A phenylalanine in a loop was the most distinctive residue of this site, surrounded by hydrophobic side chains of the starting binder and backed by more aromatic rings nearby. It belonged to the target, a HipA-like C-terminal domain-containing protein from Streptococcus, and the binder was a 63-residue minibinder. All structures and outcomes here came from prediction, with nothing measured at the bench.

Target sequence: MKKELAEIGFSEAELDSIFARLFEIDRLTLNVDRHWNNFGIIFSKDEPPYLLTLFDFGYSLGVTFPRTMPTHVAIRKSKAMTVSKSFDKQCELAGTFSFDIQDSFIEFLKNRKTREAHIFLSRINKYYN

Starting binder: MDPSEADYLVEFVAPNGGRLRVYVYAGLEQFPDRALYEAALDHMLADTVRRMGFRRAEWRRLR

Folding the sequences together gives this model.
Amino acid sequence: MKKELAEIGFSEAELDSIFARLFEIDRLTLNVDRHWNNFGIIFSKDEPPYLLTLFDFGYSLGVTFPRTMPTHVAIRKSKAMTVSKSFDKQCELAGTFSFDIQDSFIEFLKNRKTREAHIFLSRINKYYN
Amino acid sequence: MDPSEADYLVEFVAPNGGRLRVYVYAGLEQFPDRALYEAALDHMLADTVRRMGFRRAEWRRLR
């Protein structure tokens, strides 16, 4: 919760920046399991703290749905859970953040035949092209 | 979270050579394309290194 993080000494701006990054990753990956049970924070002497739960995205890219479900249905049925059921709304509330998506990663996704890769590429194209 | 249950260990290397360790609980039981997960992890770490000023990031499987 933001209140608990504020007790550690984060400013409201630092907390909003953390959530903007978190919600953007969830929106790109369609993460359906983002809850606040545990989180890691990077403390730096000269930079804002960074929340490391960004790397916990195993319940993403439609993997919780049957393999026979069409890709567009898996995308449509994926719902956020942290502060809204809408990924777009979560990003709107937390502010703008954009990843620097490398061309080599896009080529990697284009060359994989899995539903997960297709979904990831579709999300990147939707928000970054 | 119990470190023995983590799927990956990530280490960030600071400009002064210090290391910060992070345990990743990926939920790989549900994620069948582990190679994709690792490519995404690697990409996200590279972005983090550039934005936060770390010297580099390394990661390894724990399970």

That phenylalanine was the target's Phe55. The binder's helix ran past it and the target's Phe57, Phe99, Phe105 and Phe108, while the binder's strands covered the target's Ile42 and Leu52. A script chose the substitutions, and each mutant was built on and compared with the incumbent, the best design up to that point.

The first mutant, p.Ala26Ser, changed a binder loop residue whose backbone hydrogen-bonded to that of the target's Gly58. The predicted strength of binding shrank sharply. No reliable pose emerged, so I can only suggest that a hydroxyl was poorly tolerated where the backbones met.

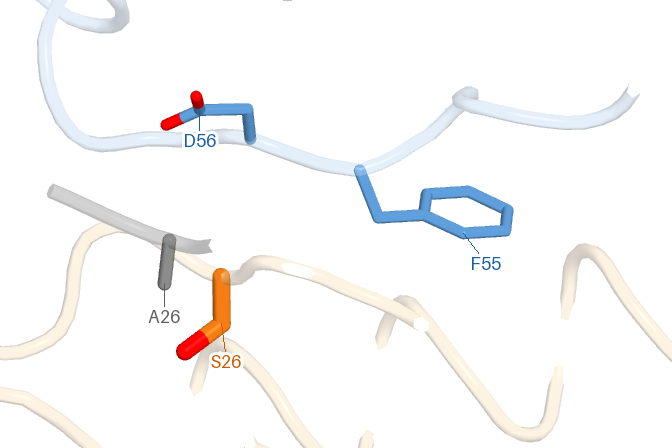
Close-up of p.Ala26Ser near the target's Phe55 and Asp56, with the old side chain gray, the new one orange and target residues blue. Dashes in these pictures mark polar contacts in a single prediction; only those that persist from model to model count as bonds in the text.

In p.Thr48Ile, the substituted helix residue had only grazed the target's Phe55. The mutant's modeled grip on the target was looser than before. Its placement was too uncertain to read contacts from, but extra hydrophobic bulk apparently offered no advantage here.

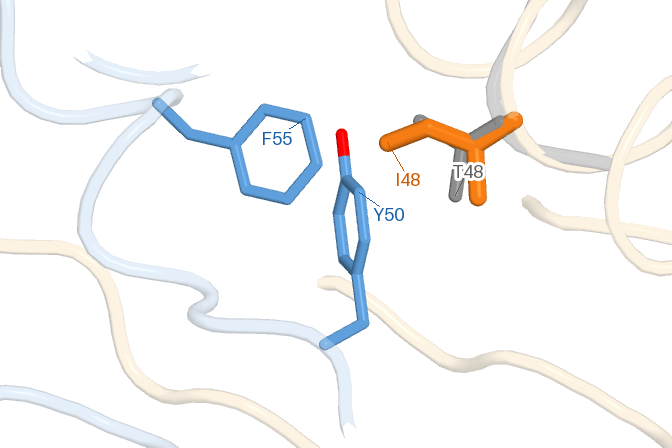
The p.Thr48Ile mutant laid onto the incumbent's pose, with the target's Tyr50 and Phe55.

Next came p.Gln30Ile, at a loop position in light contact with the target's Gly58 and Val63. If I had to sum up the prediction in a word, it'd be worse. The pose was again uncertain. Isoleucine branches right beside the backbone, which may have suited this loop poorly.

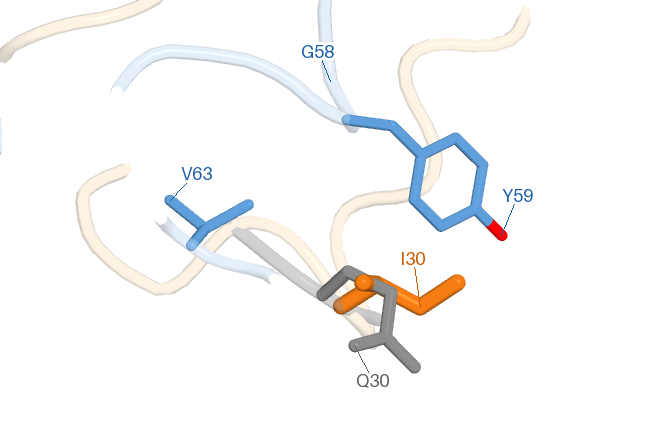
The p.Gln30Ile mutant laid onto the incumbent's pose, with the target's Gly58, Tyr59 and Val63.

With p.His43Asn, the helix gave up a ring that had rested against the target's Ile101, Gln102 and Phe105. As modeled, this appeared to enhance binding, and the mutant became the incumbent. Asn43 stayed against Gln102 and Phe105 and hydrogen-bonded to the target backbone at Asp100 and Gln102. The short amide probably satisfied backbone groups that histidine had left unpaired.

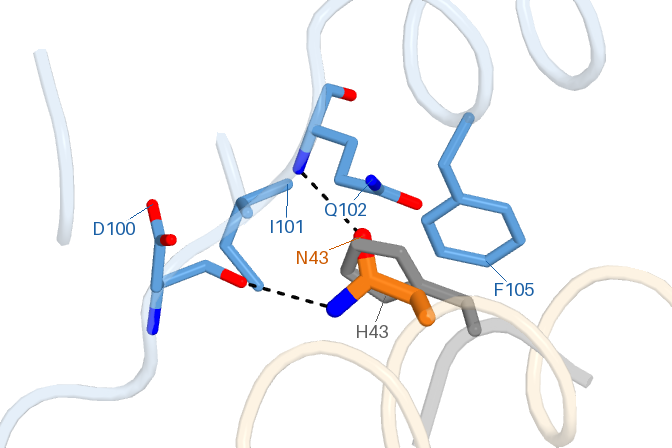
Close-up of p.His43Asn with the target's Asp100, Ile101, Gln102 and Phe105.

I then looked at p.Gly27Ala + p.Ala40Met. The loop glycine had brushed the target's Asp56 and Gly58, and the helix alanine had faced its Phe57, Phe105 and Phe120. The predicted call was much reduced binding. Met40 reached no new partners, Ala27 only skimmed Gly58, and the binder's Ala26 lost its backbone hydrogen bond, which in the incumbent went to the target's Phe57. A disturbed loop was a plausible cause, though neither substitution was tested alone.

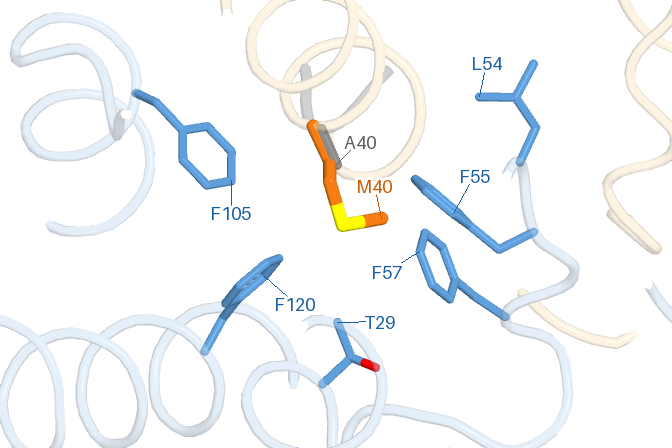
Close-up of p.Ala40Met among the target's Thr29, Leu54, Phe55, Phe57, Phe105 and Phe120.

The mutant p.Leu41Ile + p.Phe54Val paired a helix leucine lacking steady target contact with a loop phenylalanine that leaned on the target's Tyr50. For the complex, this was predicted to be an affinity-reducing change. Ile41 reached the target's Phe55, but Val54 lost Tyr50 and the binder shifted. Removing the aromatic contact may have outweighed the gain, although the two effects could not be separated.

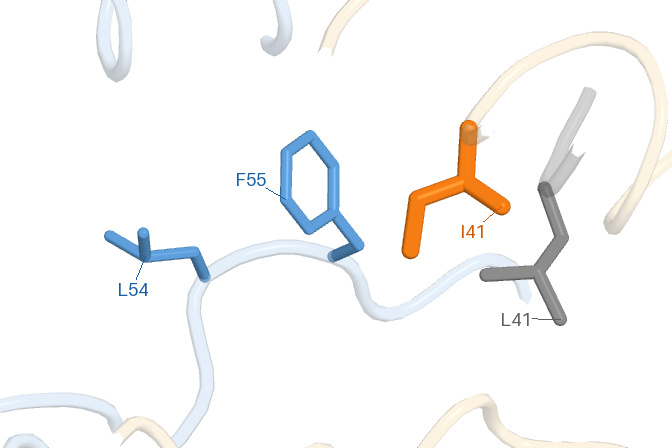
Close-up of p.Leu41Ile with the target's Leu54 and Phe55.

Two helix alanines changed in p.Ala35Glu + p.Ala40Phe. Ala35 had been just within reach of the target's Phe108 and Arg112, and Ala40 had faced its Phe57, Phe105 and Phe120. The computed strength of binding grew, and both substitutions were carried forward. Glu35 formed a salt bridge with Arg112, while Phe40 kept the aromatic neighbors and extended to the target's Ile25. Charge pairing and a better-filled pocket could each have contributed.

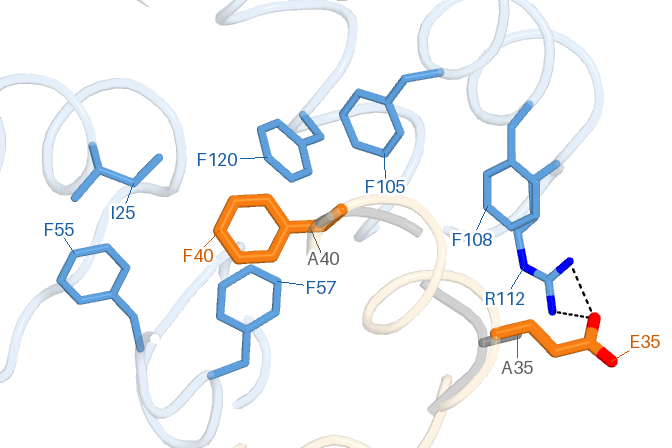
Close-up of p.Ala35Glu + p.Ala40Phe with the target's Ile25, Phe55, Phe57, Phe105, Phe108, Arg112 and Phe120.

The substitution p.Asp47Glu lengthened a helix residue that lay against the target's Phe99 and hydrogen-bonded to the backbone of its Asp100, despite their like charges. The predicted grip was looser than the incumbent's. Glu47 kept that packing and hydrogen bond, and added a salt bridge to the target's Arg21 and a hydrogen bond to its Tyr50. The contacts did not explain the decline, though a longer side chain generally costs more to hold still.

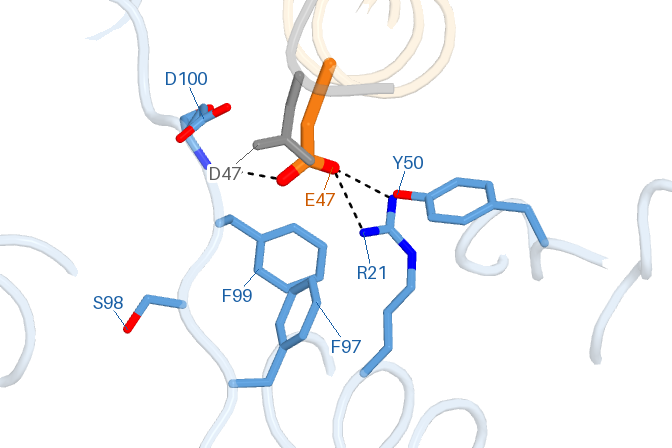
Close-up of p.Asp47Glu with the target's Arg21, Tyr50, Phe97, Ser98, Phe99 and Asp100.

In p.Gln30Phe, a ring replaced the loop glutamine, by then resting on the target's Gly58. In a word, the prediction was neutral, and the incumbent stayed. Phe30 simply took over the Gly58 contact. Since phenylalanine was tolerated, isoleucine's earlier trouble seemed more a matter of shape than of hydrophobicity.

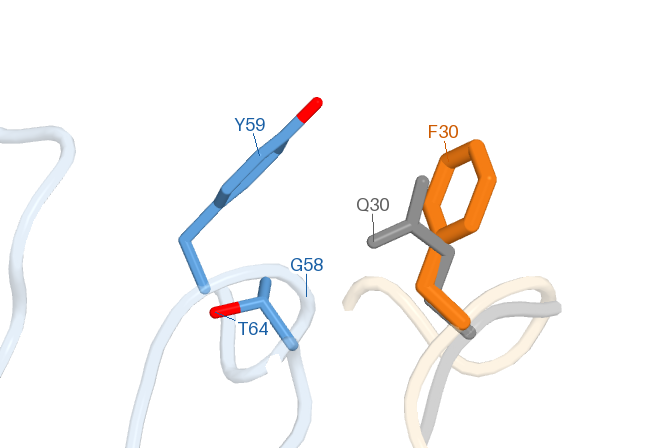
Close-up of p.Gln30Phe with the target's Gly58, Tyr59 and Thr64.

The helix tyrosine replaced in p.Tyr37His had lain against the target's Phe57 and hydrogen-bonded to the backbone of its Phe55. In the model, the substitution appeared to impair binding severely. His37 still met Phe57, but the hydrogen bond was gone. Histidine was probably too short to reach where the tyrosine hydroxyl had.

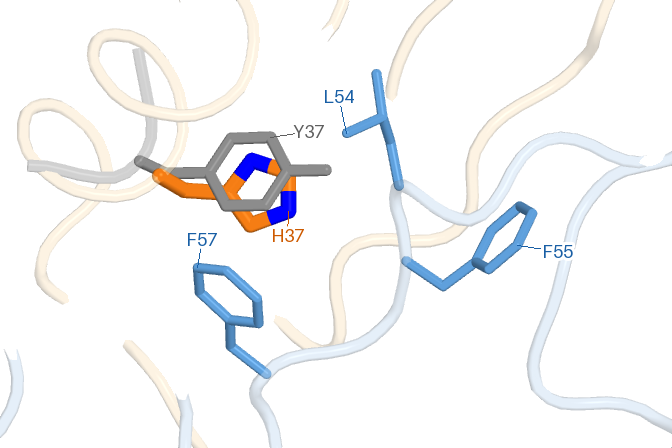
Close-up of p.Tyr37His with the target's Leu54, Phe55 and Phe57.

Then I looked at p.Met52Gln, where the helix methionine had no consistent target partner in the incumbent. The predicted call was enhanced binding, making this the new incumbent. Gln52 settled against the target's Tyr50, and the binder's Leu41 and Met44 engaged the target's Phe55, while a few other contacts lapsed. A polar side chain may have suited this edge of the site and let the helix sit better.

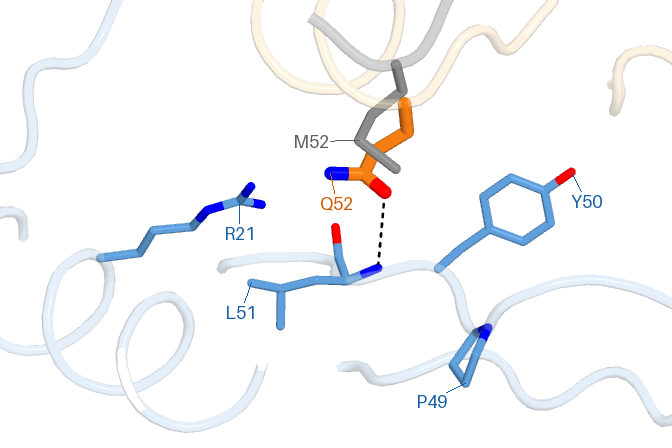
Close-up of p.Met52Gln with the target's Arg21, Pro49, Tyr50 and Leu51.

With p.Ala39Phe, a large ring replaced a helix methyl group tucked against the target's Phe105 and Phe108. This was computed to be a strongly affinity-reducing change. Phe39 touched the same rings, but the pose moved, and the binder's Ala26 and Phe31 lost their hold on the target's Phe57. Alanine had likely filled the available space already, so the ring pushed the binder out of position.

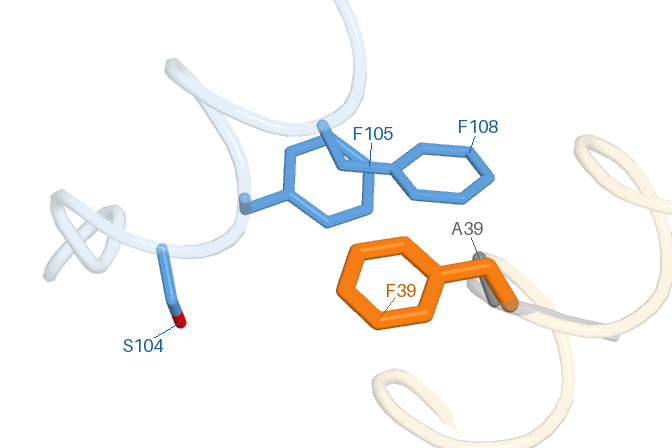
Close-up of p.Ala39Phe with the target's Ser104, Phe105 and Phe108.

The mutant p.Val24Ile enlarged a strand residue that made no lasting contact with the target. The expected strength of binding persisted, and the substitution was not kept. Ile24 merely grazed the target's Leu54, presumably too lightly to matter.

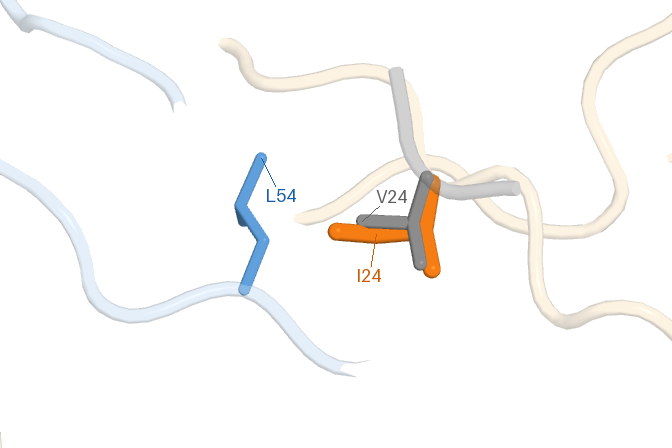
Close-up of p.Val24Ile with the target's Leu54.

A charge was reversed in p.Glu58Arg, at another strand position without a steady target partner. The modeled grip was no tighter or looser than before, so glutamate remained. Arg58 found no partner either, and was probably too distant for its charge to count.

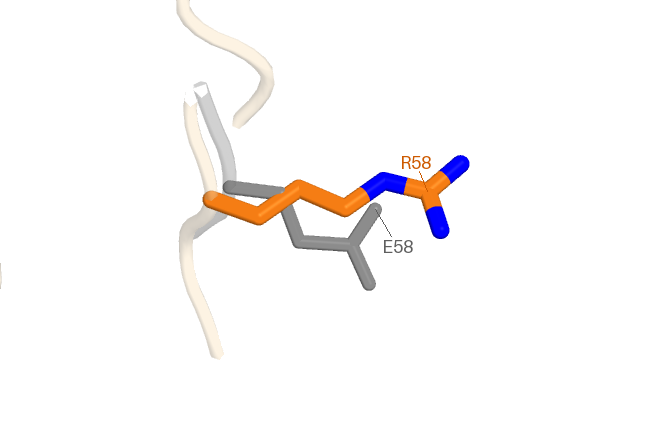
Close-up of p.Glu58Arg, with no target residue near enough to be drawn.

In p.Ala46Ser, the helix alanine had made glancing contact with the target's Gln102. My one-word summary of the prediction would be neutral, and the incumbent stood. Ser46 did hydrogen-bond to Gln102, but such a bond may have done little more than replace one with water.

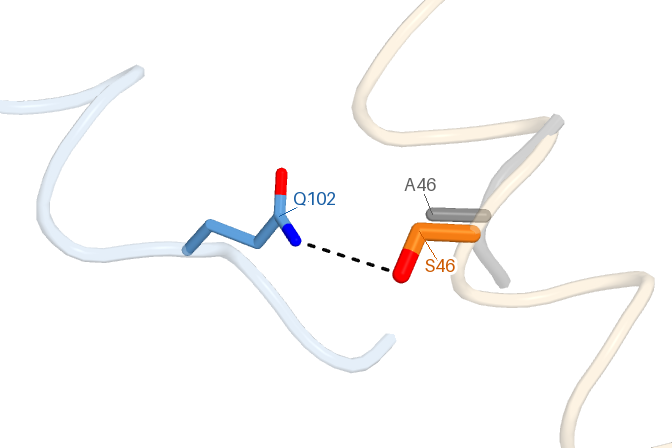
Close-up of p.Ala46Ser with the target's Gln102.

The combination p.Asp47Glu + p.Thr48Ile revisited two helix positions. Asp47 still met the target's Phe99 and Asp100 backbone, while Thr48 lightly touched its Leu51 and Leu52. As modeled, the pair appeared to impair binding. Glu47 again bridged to the target's Arg21 but remained near the negative Asp100, Ile48 only brushed Leu52, and the binder's Tyr37 and Leu41 lost packing against the target's Phe55. Each substitution had fared worse alone, and pairing them brought no rescue.

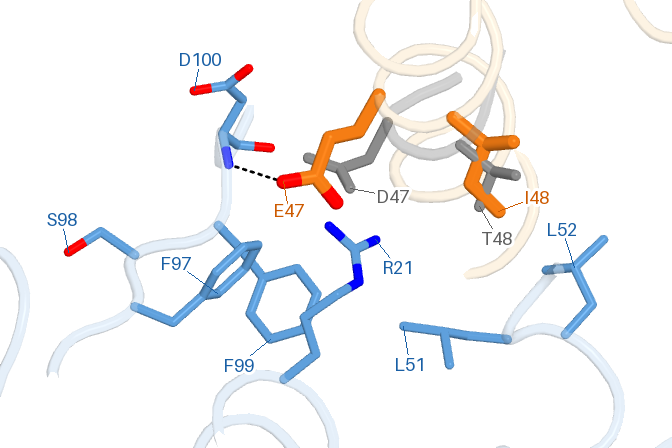
Close-up of p.Asp47Glu + p.Thr48Ile with the target's Arg21, Leu51, Leu52, Phe97, Ser98, Phe99 and Asp100.

I also looked at p.Tyr25Phe, which removed the hydroxyl from a loop residue skimming the target's Phe55 and Asp56. The predicted call was essentially no effect on binding, and tyrosine stayed. Phe25 made the same faint contacts, suggesting that the hydroxyl had contributed little.

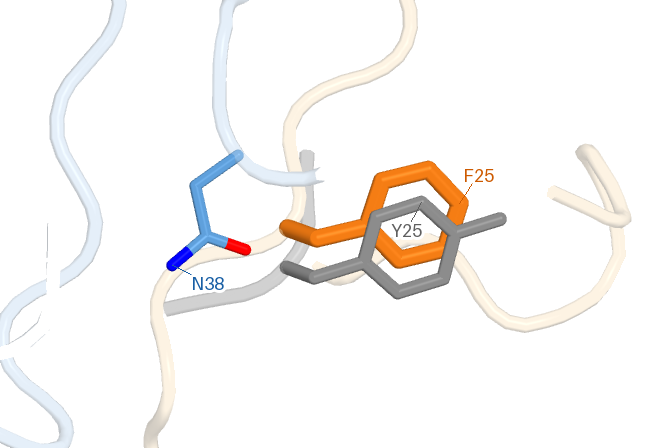
Close-up of p.Tyr25Phe with the target's Asn38.

The substitution p.Phe40Leu shrank the helix residue nestled among the target's Ile25, Phe55, Phe57, Phe105 and Phe120. For the complex, it was predicted to be an affinity-reducing change. Leu40 retained only Phe57 and Phe120, and the binder's Ala26 lost its backbone hydrogen bond. This single substitution showed phenylalanine favored over leucine, probably because the broad ring spanned the pocket.

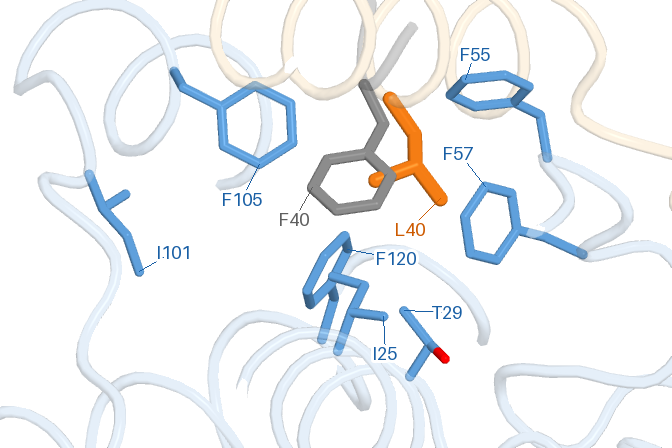
Close-up of p.Phe40Leu with the target's Ile25, Thr29, Phe55, Phe57, Ile101, Phe105 and Phe120.

The best design overall carried p.Ala35Glu + p.Ala40Phe + p.His43Asn + p.Met52Gln. It was predicted to bind far better than the starting design, with a confidently modeled interface.

Final binder: MDPSEADYLVEFVAPNGGRLRVYVYAGLEQFPDRELYEAFLDNMLADTVRRQGFRRAEWRRLR

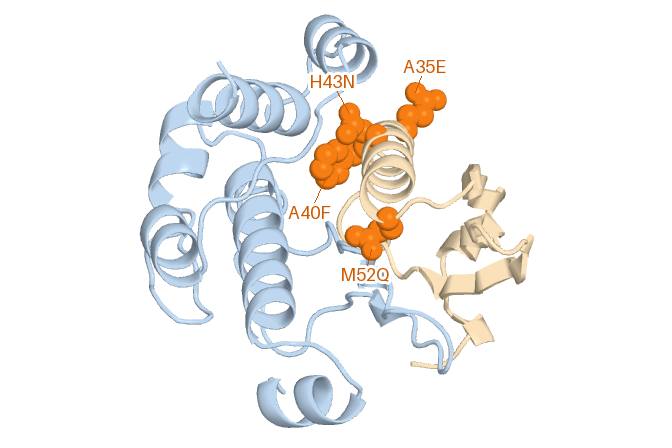
The whole final complex, with the target pale blue, the binder pale orange and side chains that differ from the start as orange spheres.

Taken together, the predictions favored a helix closely fitted to the target's aromatic patch. Binder position 40 preferred a large ring among the target's Ile25, Phe55, Phe57, Phe105 and Phe120, whereas position 39 needed to stay small against Phe105 and Phe108. The binder's Phe31, Leu36, Leu41 and Met44 supplied the surrounding hydrophobic contact, with Phe12, Leu20 and Val22 covering the target's Ile42 and Leu52.

The favored polar contacts largely went to the target's backbone: the binder's Tyr37 to Phe55, Ala26 to Phe57, Asn43 to Asp100 and Gln102, and Asp47 to Asp100. Around the rim, the binder's acidic Asp33 and Glu35 paired with the target's Arg112, although Glu35 was never tested alone. Its basic Arg50 and Arg51 paired with the target's Asp100, and its Gln52 and Phe54 lay against the target's Tyr50.

The predictions argued against bulk at binder position 39, smaller side chains at 37 or 40, a longer acid at 47, serine at 26 and isoleucine at 30 or 48. The substitutions tried at 24, 25, 46 and 58 made little difference. An extra hydrogen bond or salt bridge did not by itself ensure better predicted binding, and the favored designs combined well-fitted side chains with intact hydrogen bonds to the target's backbone.